# Antibody Fv variants against a bacterial SCP2 domain-containing protein

The target is a bacterial SCP2 domain-containing protein. Its site is a largely hydrophobic helical surface bordered by loops that offer polar side chains and backbone groups.

Target sequence: MKMAFTSVKEIFAKMPEAFDRGAAAGLNAVIQFNIEGDEGGDWYAVIKDQTCTVSEGVHDSPTLSLRMADKNWIALCKGELNAVFAFMSGKLKAKGDIMLAQRMTKLFSIG

Starting Fv: VH: EVQLVQSGAEVKKPGASVKVSCKASGYNITLYSHHWVRQAPGQGLEWIGYILLLMDVTTYARKFQGRVTMTADTSTSTVYMELSSLRSEDTAVYYCARADRSAKGALAYWGQGTLVTVSS VL: DVQVTQSPSSLSASVGDRVTITCRSSQSVDESNHNAVLSWYLHKPGKAPQLLIYEVSNRASGVPDRFSGSGSGTDFTLTISSLQPEDFATYYCQQSSVNSYTFGQGTKVEIK

The predicted pose of the binder on its target:
Amino acid sequence: MKMAFTSVKEIFAKMPEAFDRGAAAGLNAVIQFNIEGDEGGDWYAVIKDQTCTVSEGVHDSPTLSLRMADKNWIALCKGELNAVFAFMSGKLKAKGDIMLAQRMTKLFSIG
Amino acid sequence: EVQLVQSGAEVKKPGASVKVSCKASGYNITLYSHHWVRQAPGQGLEWIGYILLLMDVTTYARKFQGRVTMTADTSTSTVYMELSSLRSEDTAVYYCARADRSAKGALAYWGQGTLVTVSS
Amino acid sequence: DVQVTQSPSSLSASVGDRVTITCRSSQSVDESNHNAVLSWYLHKPGKAPQLLIYEVSNRASGVPDRFSGSGSGTDFTLTISSLQPEDFATYYCQQSSVNSYTFGQGTKVEIK
Repeated sequence: MKMAFTSVKEIFAKMPEAFDRGAAAGLNAVIQFNIEGDEGGDWYAVIKDQTCTVSEGVHDSPTLSLRMADKNWIALCKGELNAVFAFMSGKLKAKGDIMLAQRMTKLFSIG
Repeated sequence: EVQLVQSGAEVKKPGASVKVSCKASGYNITLYSHHWVRQAPGQGLEWIGYILLLMDVTTYARKFQGRVTMTADTSTSTVYMELSSLRSEDTAVYYCARADRSAKGALAYWGQGTLVTVSS
Repeated sequence: DVQVTQSPSSLSASVGDRVTITCRSSQSVDESNHNAVLSWYLHKPGKAPQLLIYEVSNRASGVPDRFSGSGSGTDFTLTISSLQPEDFATYYCQQSSVNSYTFGQGTKVEIK
């Protein structure tokens, strides 16, 4: 499912709807999102039992942290920025369980 | 300290294959794209392709599709480029390079080069 | 396929001269194309290439400030404000994207 986005808050509000529960079999993870810029903020997604909940704030112990500028995050979610190129070029910074980052495009319908 | 150390010079006959290695140290090779670039005598730099293990991506320049294969061995921290059906025009110095995210994906780290000579 | 063309192919200049090399890419590198960047490299015989400029105008670590990059869209320039003896080399622009890292054909700078 693809959603039209105009703001960072809207993207995170709709993120659970983009979640593919079938792709999350066996996954327990907390993904921290640190979005920089004027629309920036902190959100985290908890993935457990093939469900996804998204909360505003900073989690105490994320398994993966993703950092990105607000405009790049919106462009990524709209499909205007290629995810592989975002990673290669450093527009998307990842820390922690980097192998989980491979599954992100399968866990969420982005673009 | 990021270092890329390549295998030694090779002499090959036309029609053969060559596999050049690039041993990385100072970082986890799964996290960065590794590129291969060559320079034939009297010619400019020519990009061949890259491998990015984390995203399971391998991309080759159109000129080399069908003749080049890039692989890696994470247990030895080594990336490889194999070029098949060699011709005299493939005589070149082959470089491995790693992209750098702080340089926005530009090739900031380079191996010392491997001379591959193809002669009959 | 991305086409990247440099001008001139070669030039001769004296120490202290201002040198300008141009690069044209068939694919735009601007704000509307999030998936492309432009870089400049130096290459001397017997040595590995060296990154000089990334993302049009940013100097790589250790690169002297006499090197500068500029441009937008499809047209880009590398400038050496005061040529030094160690600047004898071949210079390459490169346009990068997820699908290609295409080099220009190179510009050989010879010191008179």

Numbering is sequential along each chain. All structures and outcomes are in silico predictions, with binding judged by a model's interface score rather than measured.

At the start, heavy-chain S33, Y50 and L52 and light-chain Y101 surround target M88. Heavy-chain CDR-H2 also covers target V84, F87, I98 and M99. Light-chain V37 and V98 meet target F85, and light-chain N35 hydrogen-bonds to the backbone of target E80 and N82. Each design is built on the best so far, the incumbent, and its substitutions carry forward only if it ranks higher.

## Heavy-chain L31V/R101Y

Heavy-chain L31V/R101Y ranks level with the starting design. The shorter valine nearly loses target I98, and tyrosine keeps only G90 of the target F87, S89 and G90 that arginine reaches. Rearranged CDR-H2 contacts, including a backbone hydrogen bond between heavy-chain L53 and target Q102, may compensate.

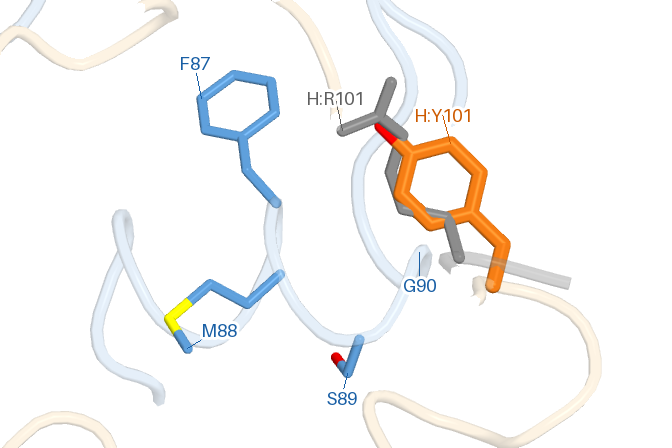
Heavy-chain R101Y is shown near target F87, S89 and G90, with the old side chain gray, the new one orange and target residues blue. Throughout, dashed lines are the polar contacts of just the one model drawn; the text follows the consensus of the predictions, so the two can differ.

## Light-chain H34K/V98P

Light-chain H34K/V98P outperforms the start in silico and becomes the incumbent. Lysine keeps target A75 and exchanges histidine's contacts with target E80 and L81 for a hydrogen bond to N72. Proline retains target N82 and F85 but leaves V84, while light-chain S96 gains target F85. Proline may usefully stiffen CDR-L3, although neither substitution is tested alone.

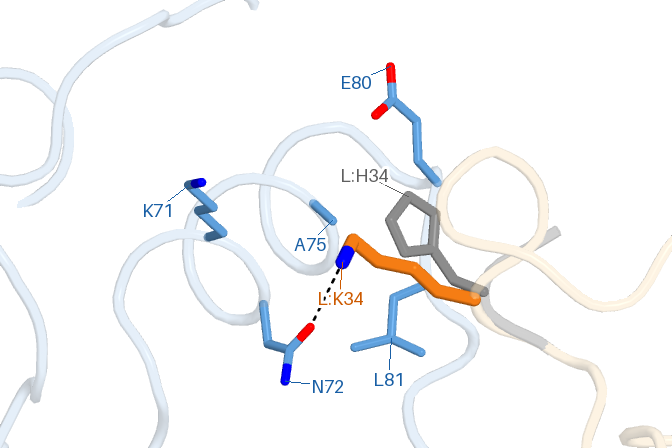
Light-chain H34K is shown with target N72, A75, E80 and L81.

## Heavy-chain R101L/G105W, light-chain N35F

Heavy-chain R101L/G105W with light-chain N35F ranks far lower. The model cannot place this Fv reliably, so its contacts are unknown. Phenylalanine cannot reproduce asparagine's hydrogen bonds to target E80 and N82, leucine may lose arginine's reach to target F87 and G90, and tryptophan may crowd target M88 and S89.

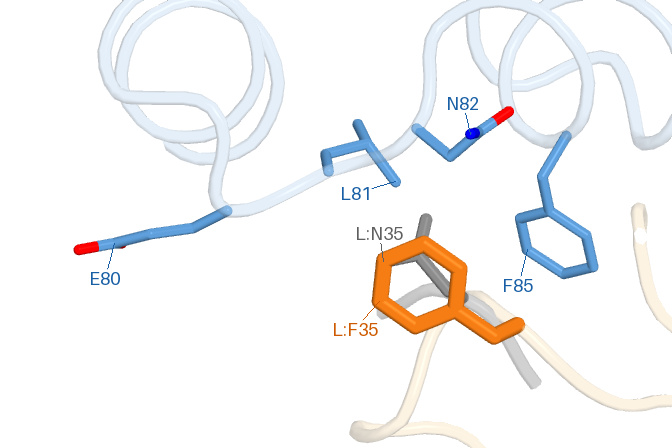
Light-chain N35F is shown with target E80, L81, N82 and F85.

## Heavy-chain T30I, light-chain V37Y

Heavy-chain T30I with light-chain V37Y leaves the ranking essentially unchanged. Isoleucine only grazes target M99. Tyrosine extends valine's contact with target F85 to S89 and K91, and light-chain K34 gains a backbone hydrogen bond with target K91, but light-chain S96 loses target F85. The wider footprint brings no predicted advantage.

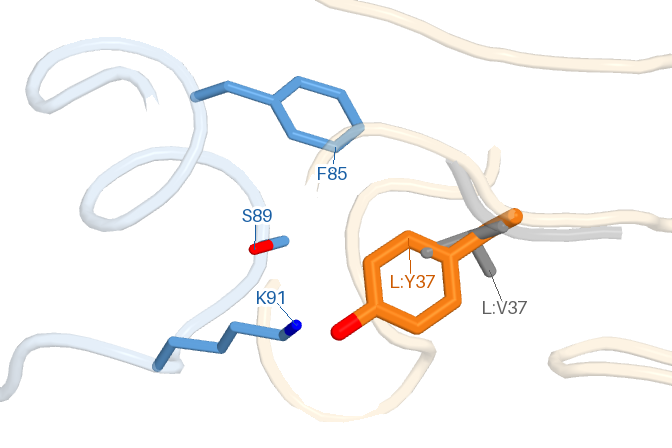
Light-chain V37Y is shown with target F85, S89 and K91.

## Heavy-chain T30V/M55W

Heavy-chain T30V/M55W is inferior by the score. Valine brushes target M99, where threonine has no stable contact. Tryptophan meets target V84 just as methionine does, so its bulk adds no partner and may fit poorly, although the contacts do not establish a cause.

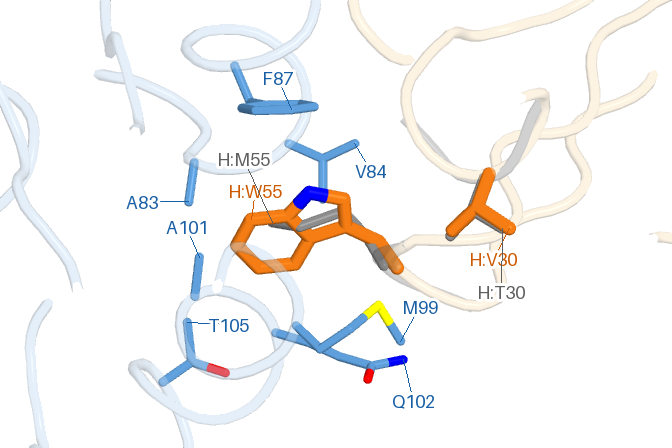
Heavy-chain T30V/M55W is shown with target V84, F87, M99 and Q102.

## Light-chain A36G/P98W/Y101M

Light-chain A36G/P98W/Y101M underperforms by a wide margin in silico. The substituted positions keep their partners among target N82, F85 and M88. Elsewhere, despite some heavy-chain gains, light-chain K34 loses its bond to target N72, light-chain N35 loses target L81, and heavy-chain L52 loses target M88. Adding glycine and removing proline may loosen the loops, and methionine offers target M88 no aromatic face.

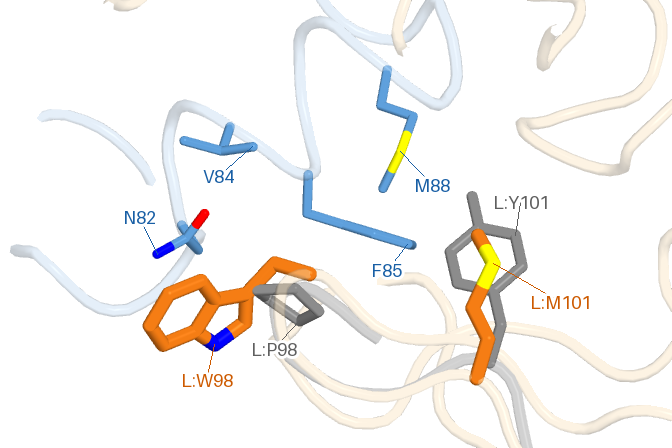
Light-chain P98W/Y101M is shown with target N82, V84, F85 and M88.

## Heavy-chain T30V, light-chain S96L

Heavy-chain T30V with light-chain S96L roughly matches the incumbent. Leucine lies against target F85 as serine does, valine again skims target M99, and heavy-chain V57 loses target V84. Tolerance of T30V here suggests that M55W accounts for the earlier heavy-chain pair's decline.

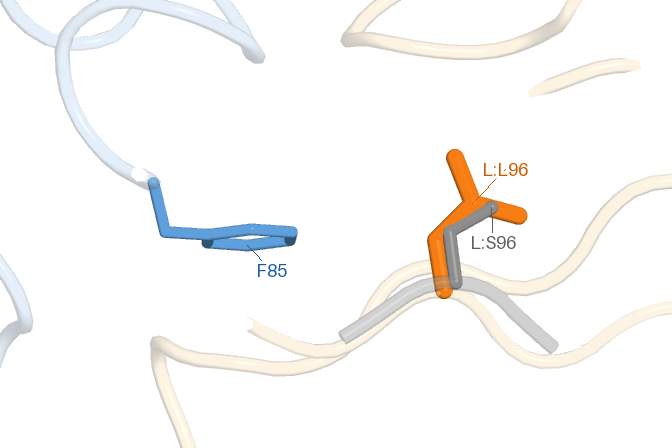
Light-chain S96L is shown beside target F85.

## Heavy-chain Y50W/V57Y

Heavy-chain Y50W/V57Y ranks lower than the incumbent. Tryptophan keeps target M88 and adds V84, which position 57 still contacts. Heavy-chain A99 and R101 gain target M88, but heavy-chain L52 loses it and light-chain S96 loses target F85. The larger rings may disturb an already well-filled region.

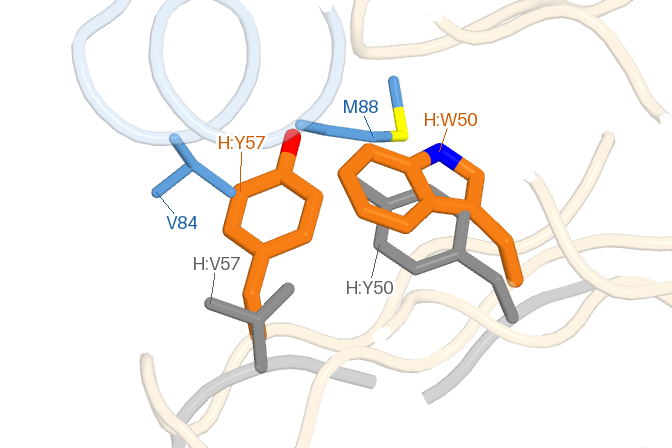
Heavy-chain Y50W/V57Y is shown with target V84 and M88.

## Light-chain K34M/S96G

By the score, light-chain K34M/S96G is comparable to the incumbent. Methionine replaces lysine's hydrogen bond with packing against target N72, keeps A75 and adds L81. Glycine largely withdraws from target F85. Neither the lysine bond nor the serine contact appears essential.

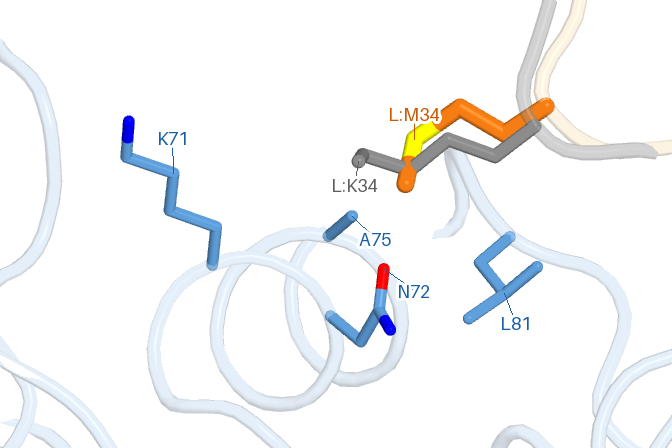
Light-chain K34M is shown with target K71, N72, A75 and L81.

## Light-chain N35L/Y101F

Light-chain N35L/Y101F is far inferior by the score. Leucine resembles asparagine in size but lacks its amide, so it loses the bonds to the target E80 and N82 backbone and only skims target L81 and F85. Phenylalanine retains target M88 and adds F85, while heavy-chain L52 loses target M88. The missing hydrogen bonds are the likeliest cause, though N35L is not isolated.

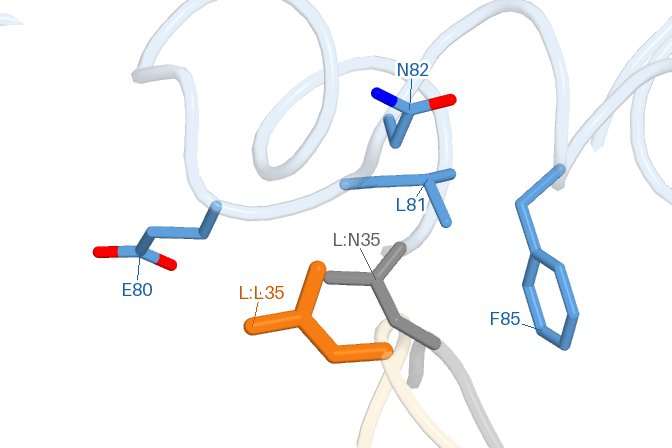
Light-chain N35L is shown with target E80, L81, N82 and F85.

## Heavy-chain Y50R/D56W, light-chain Y101R

Combining heavy-chain Y50R/D56W with light-chain Y101R gives a design that ranks far lower. No dependable binding geometry emerges. Both tyrosines around target M88 become charged, which plausibly suits its nonpolar side chain poorly. The effect of replacing aspartate, at the fringe near target Q102, cannot be separated.

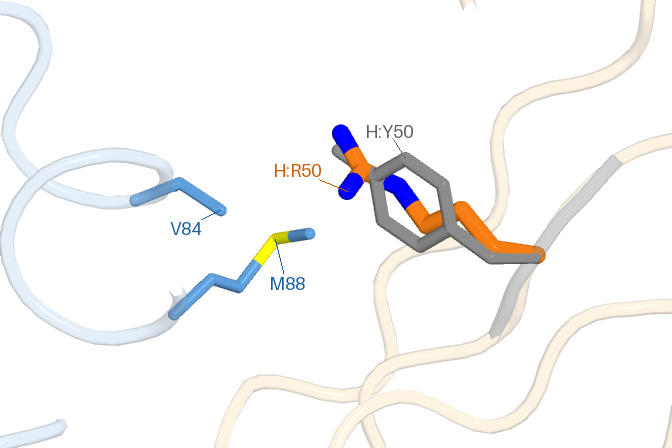
Heavy-chain Y50R, laid onto the earlier design's pose, is shown with target V84 and M88.

## Heavy-chain M55F, light-chain S97T

Heavy-chain M55F with light-chain S97T is superior by the score, and both substitutions enter the incumbent. Phenylalanine keeps methionine's contact with target V84 and adds F87 and Q102, although heavy-chain V57 loses target V84. Threonine, like serine, hardly reaches target F85. The contacts point toward phenylalanine, whose single ring may fit where tryptophan's larger system does not, but the pair shares the result.

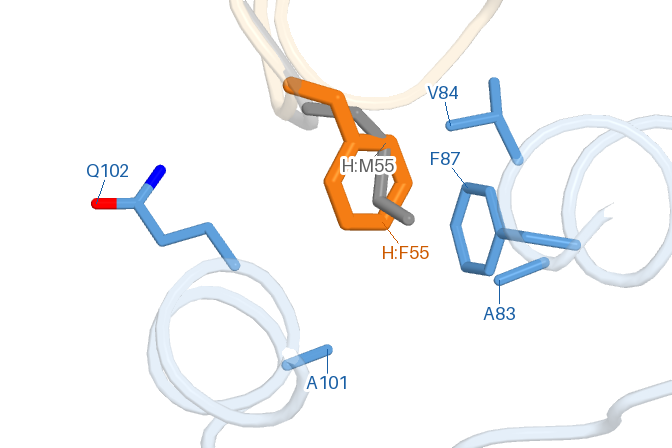
Heavy-chain M55F is shown with target V84, F87 and Q102.

## Heavy-chain T30I, light-chain K34L

Heavy-chain T30I with light-chain K34L performs about as well as the incumbent in silico. Isoleucine makes firmer contact with target M99. Leucine gives up the bond to target N72 and only brushes the surrounding surface, again suggesting that light-chain position 34 is permissive.

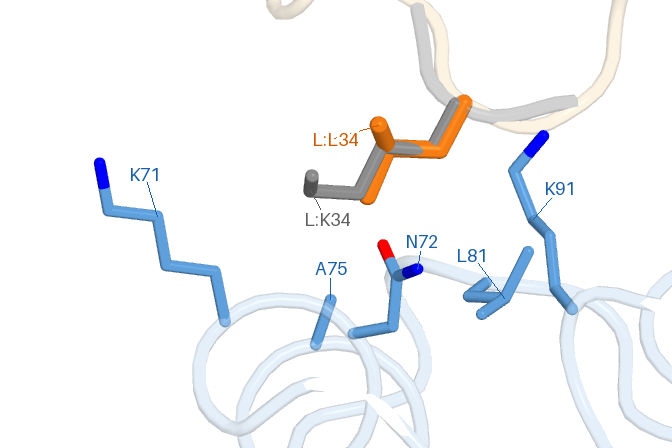
Light-chain K34L is shown with target N72, A75, L81 and K91.

## Heavy-chain K104G, light-chain V37T/T97S

Heavy-chain K104G with light-chain V37T/T97S ranks higher and becomes the incumbent. Glycine removes a positive charge close to target K93 and only grazes target S89. Threonine loosens valine's contact with target F85, which light-chain S96 also loses, and the restored serine stays peripheral. With no packing gained, relief of charge repulsion is a plausible explanation, though the substitutions are not tested separately.

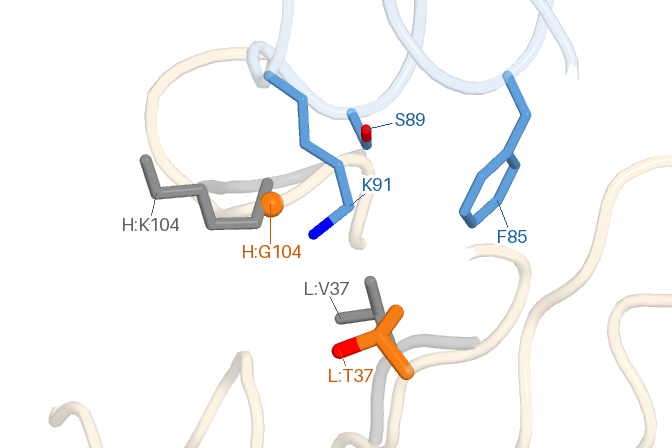
Light-chain V37T and heavy-chain K104G are shown with target F85, S89 and K91.

## Light-chain E31D/S97Y

Light-chain E31D/S97Y underperforms in silico. Neither acidic residue contacts the target consistently, and tyrosine engages target F85 as little as serine does. Light-chain S96 even regains target F85, so the contacts do not explain the decline.

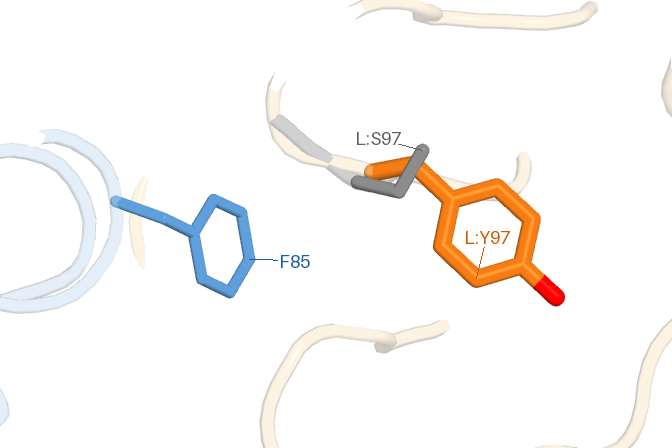
Light-chain S97Y is shown beside target F85.

## Heavy-chain Y50S/L52P, light-chain S97F

Heavy-chain Y50S/L52P with light-chain S97F is greatly inferior by the score. The modelled complex is too uncertain to assign contacts. The heavy-chain substitutions shrink two side chains that enclose target M88, and proline may distort CDR-H2. Phenylalanine adds bulk at a position previously marginal to target F85.

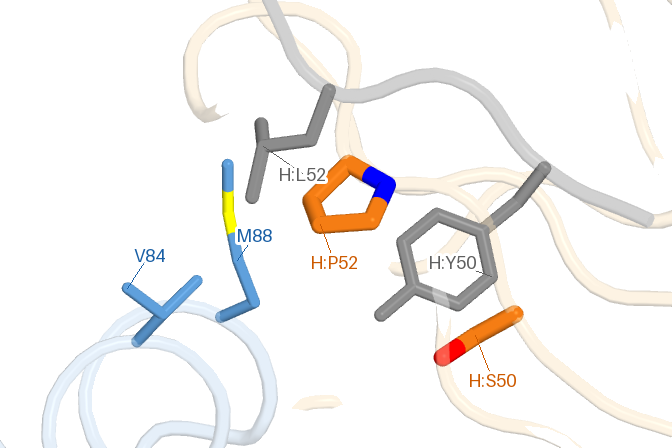
Heavy-chain Y50S/L52P is shown with target V84 and M88.

## Heavy-chain R101N/G104L

Heavy-chain R101N/G104L ranks far below the incumbent. Arginine spans target F87, M88 and G90, whereas asparagine reaches only G90. Leucine, like glycine, scarcely meets target S89. Lost coverage may matter, but the earlier design with heavy-chain R101Y also keeps only target G90 there and holds its rank. Asparagine's smaller size or the loss of glycine's flexibility may therefore contribute.

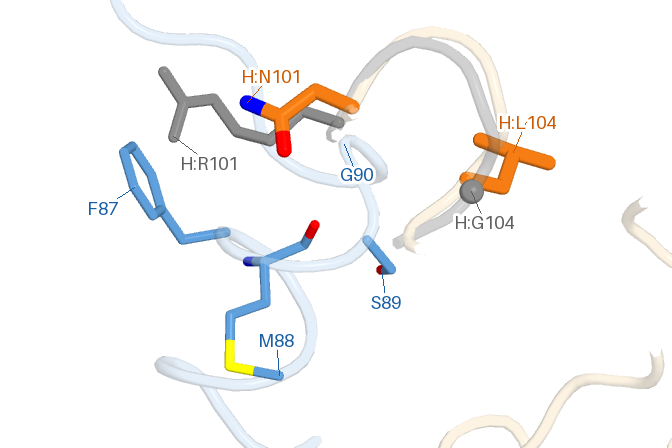
Heavy-chain R101N/G104L is shown with target F87, M88, S89 and G90.

## Overall design and target preferences

The best design carries heavy-chain M55F/K104G and light-chain H34K/V37T/V98P. It ranks far higher than the start, and its interface is predicted with confidence.

Final Fv: VH: EVQLVQSGAEVKKPGASVKVSCKASGYNITLYSHHWVRQAPGQGLEWIGYILLLFDVTTYARKFQGRVTMTADTSTSTVYMELSSLRSEDTAVYYCARADRSAGGALAYWGQGTLVTVSS VL: DVQVTQSPSSLSASVGDRVTITCRSSQSVDESNKNATLSWYLHKPGKAPQLLIYEVSNRASGVPDRFSGSGSGTDFTLTISSLQPEDFATYYCQQSSPNSYTFGQGTKVEIK

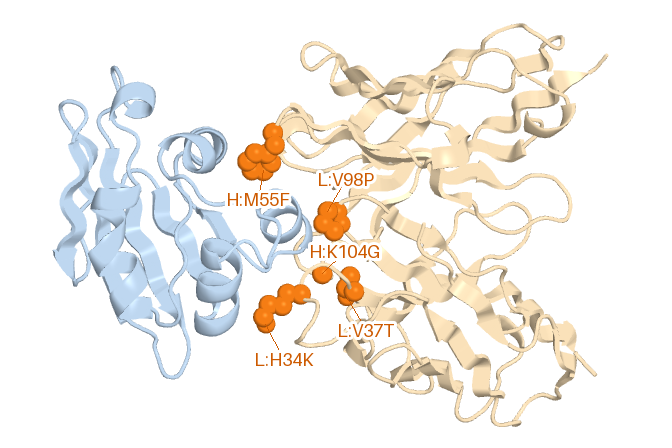
The whole final complex shows the target in pale blue, the Fv in pale orange and side chains that differ from the start as orange spheres.

The predictions favor an uncharged, partly aromatic enclosure for target M88, formed by heavy-chain S33, Y50 and L52 and light-chain Y101. Beside it, they favor hydrophobic heavy-chain L54 and F55 over target V84, F87 and M99, with both also engaging target Q102. A large side chain appears suitable at heavy-chain 101, near target G90, as does glycine at heavy-chain 104. On the light chain, the preferred designs keep the N35 amide bonded to the target E80 and N82 backbone and place compact P98 against target N82 and F85. Light-chain positions 34, 37 and 96 and heavy-chain position 30 tolerate variation.

Because the substitutions are combined, individual liabilities remain inferences. The predictions disfavor charged or much smaller replacements around target M88, a positive charge near target K93, hydrophobic replacements for light-chain N35, tryptophan in CDR-H2, and large aromatics at light-chain 97 or 98.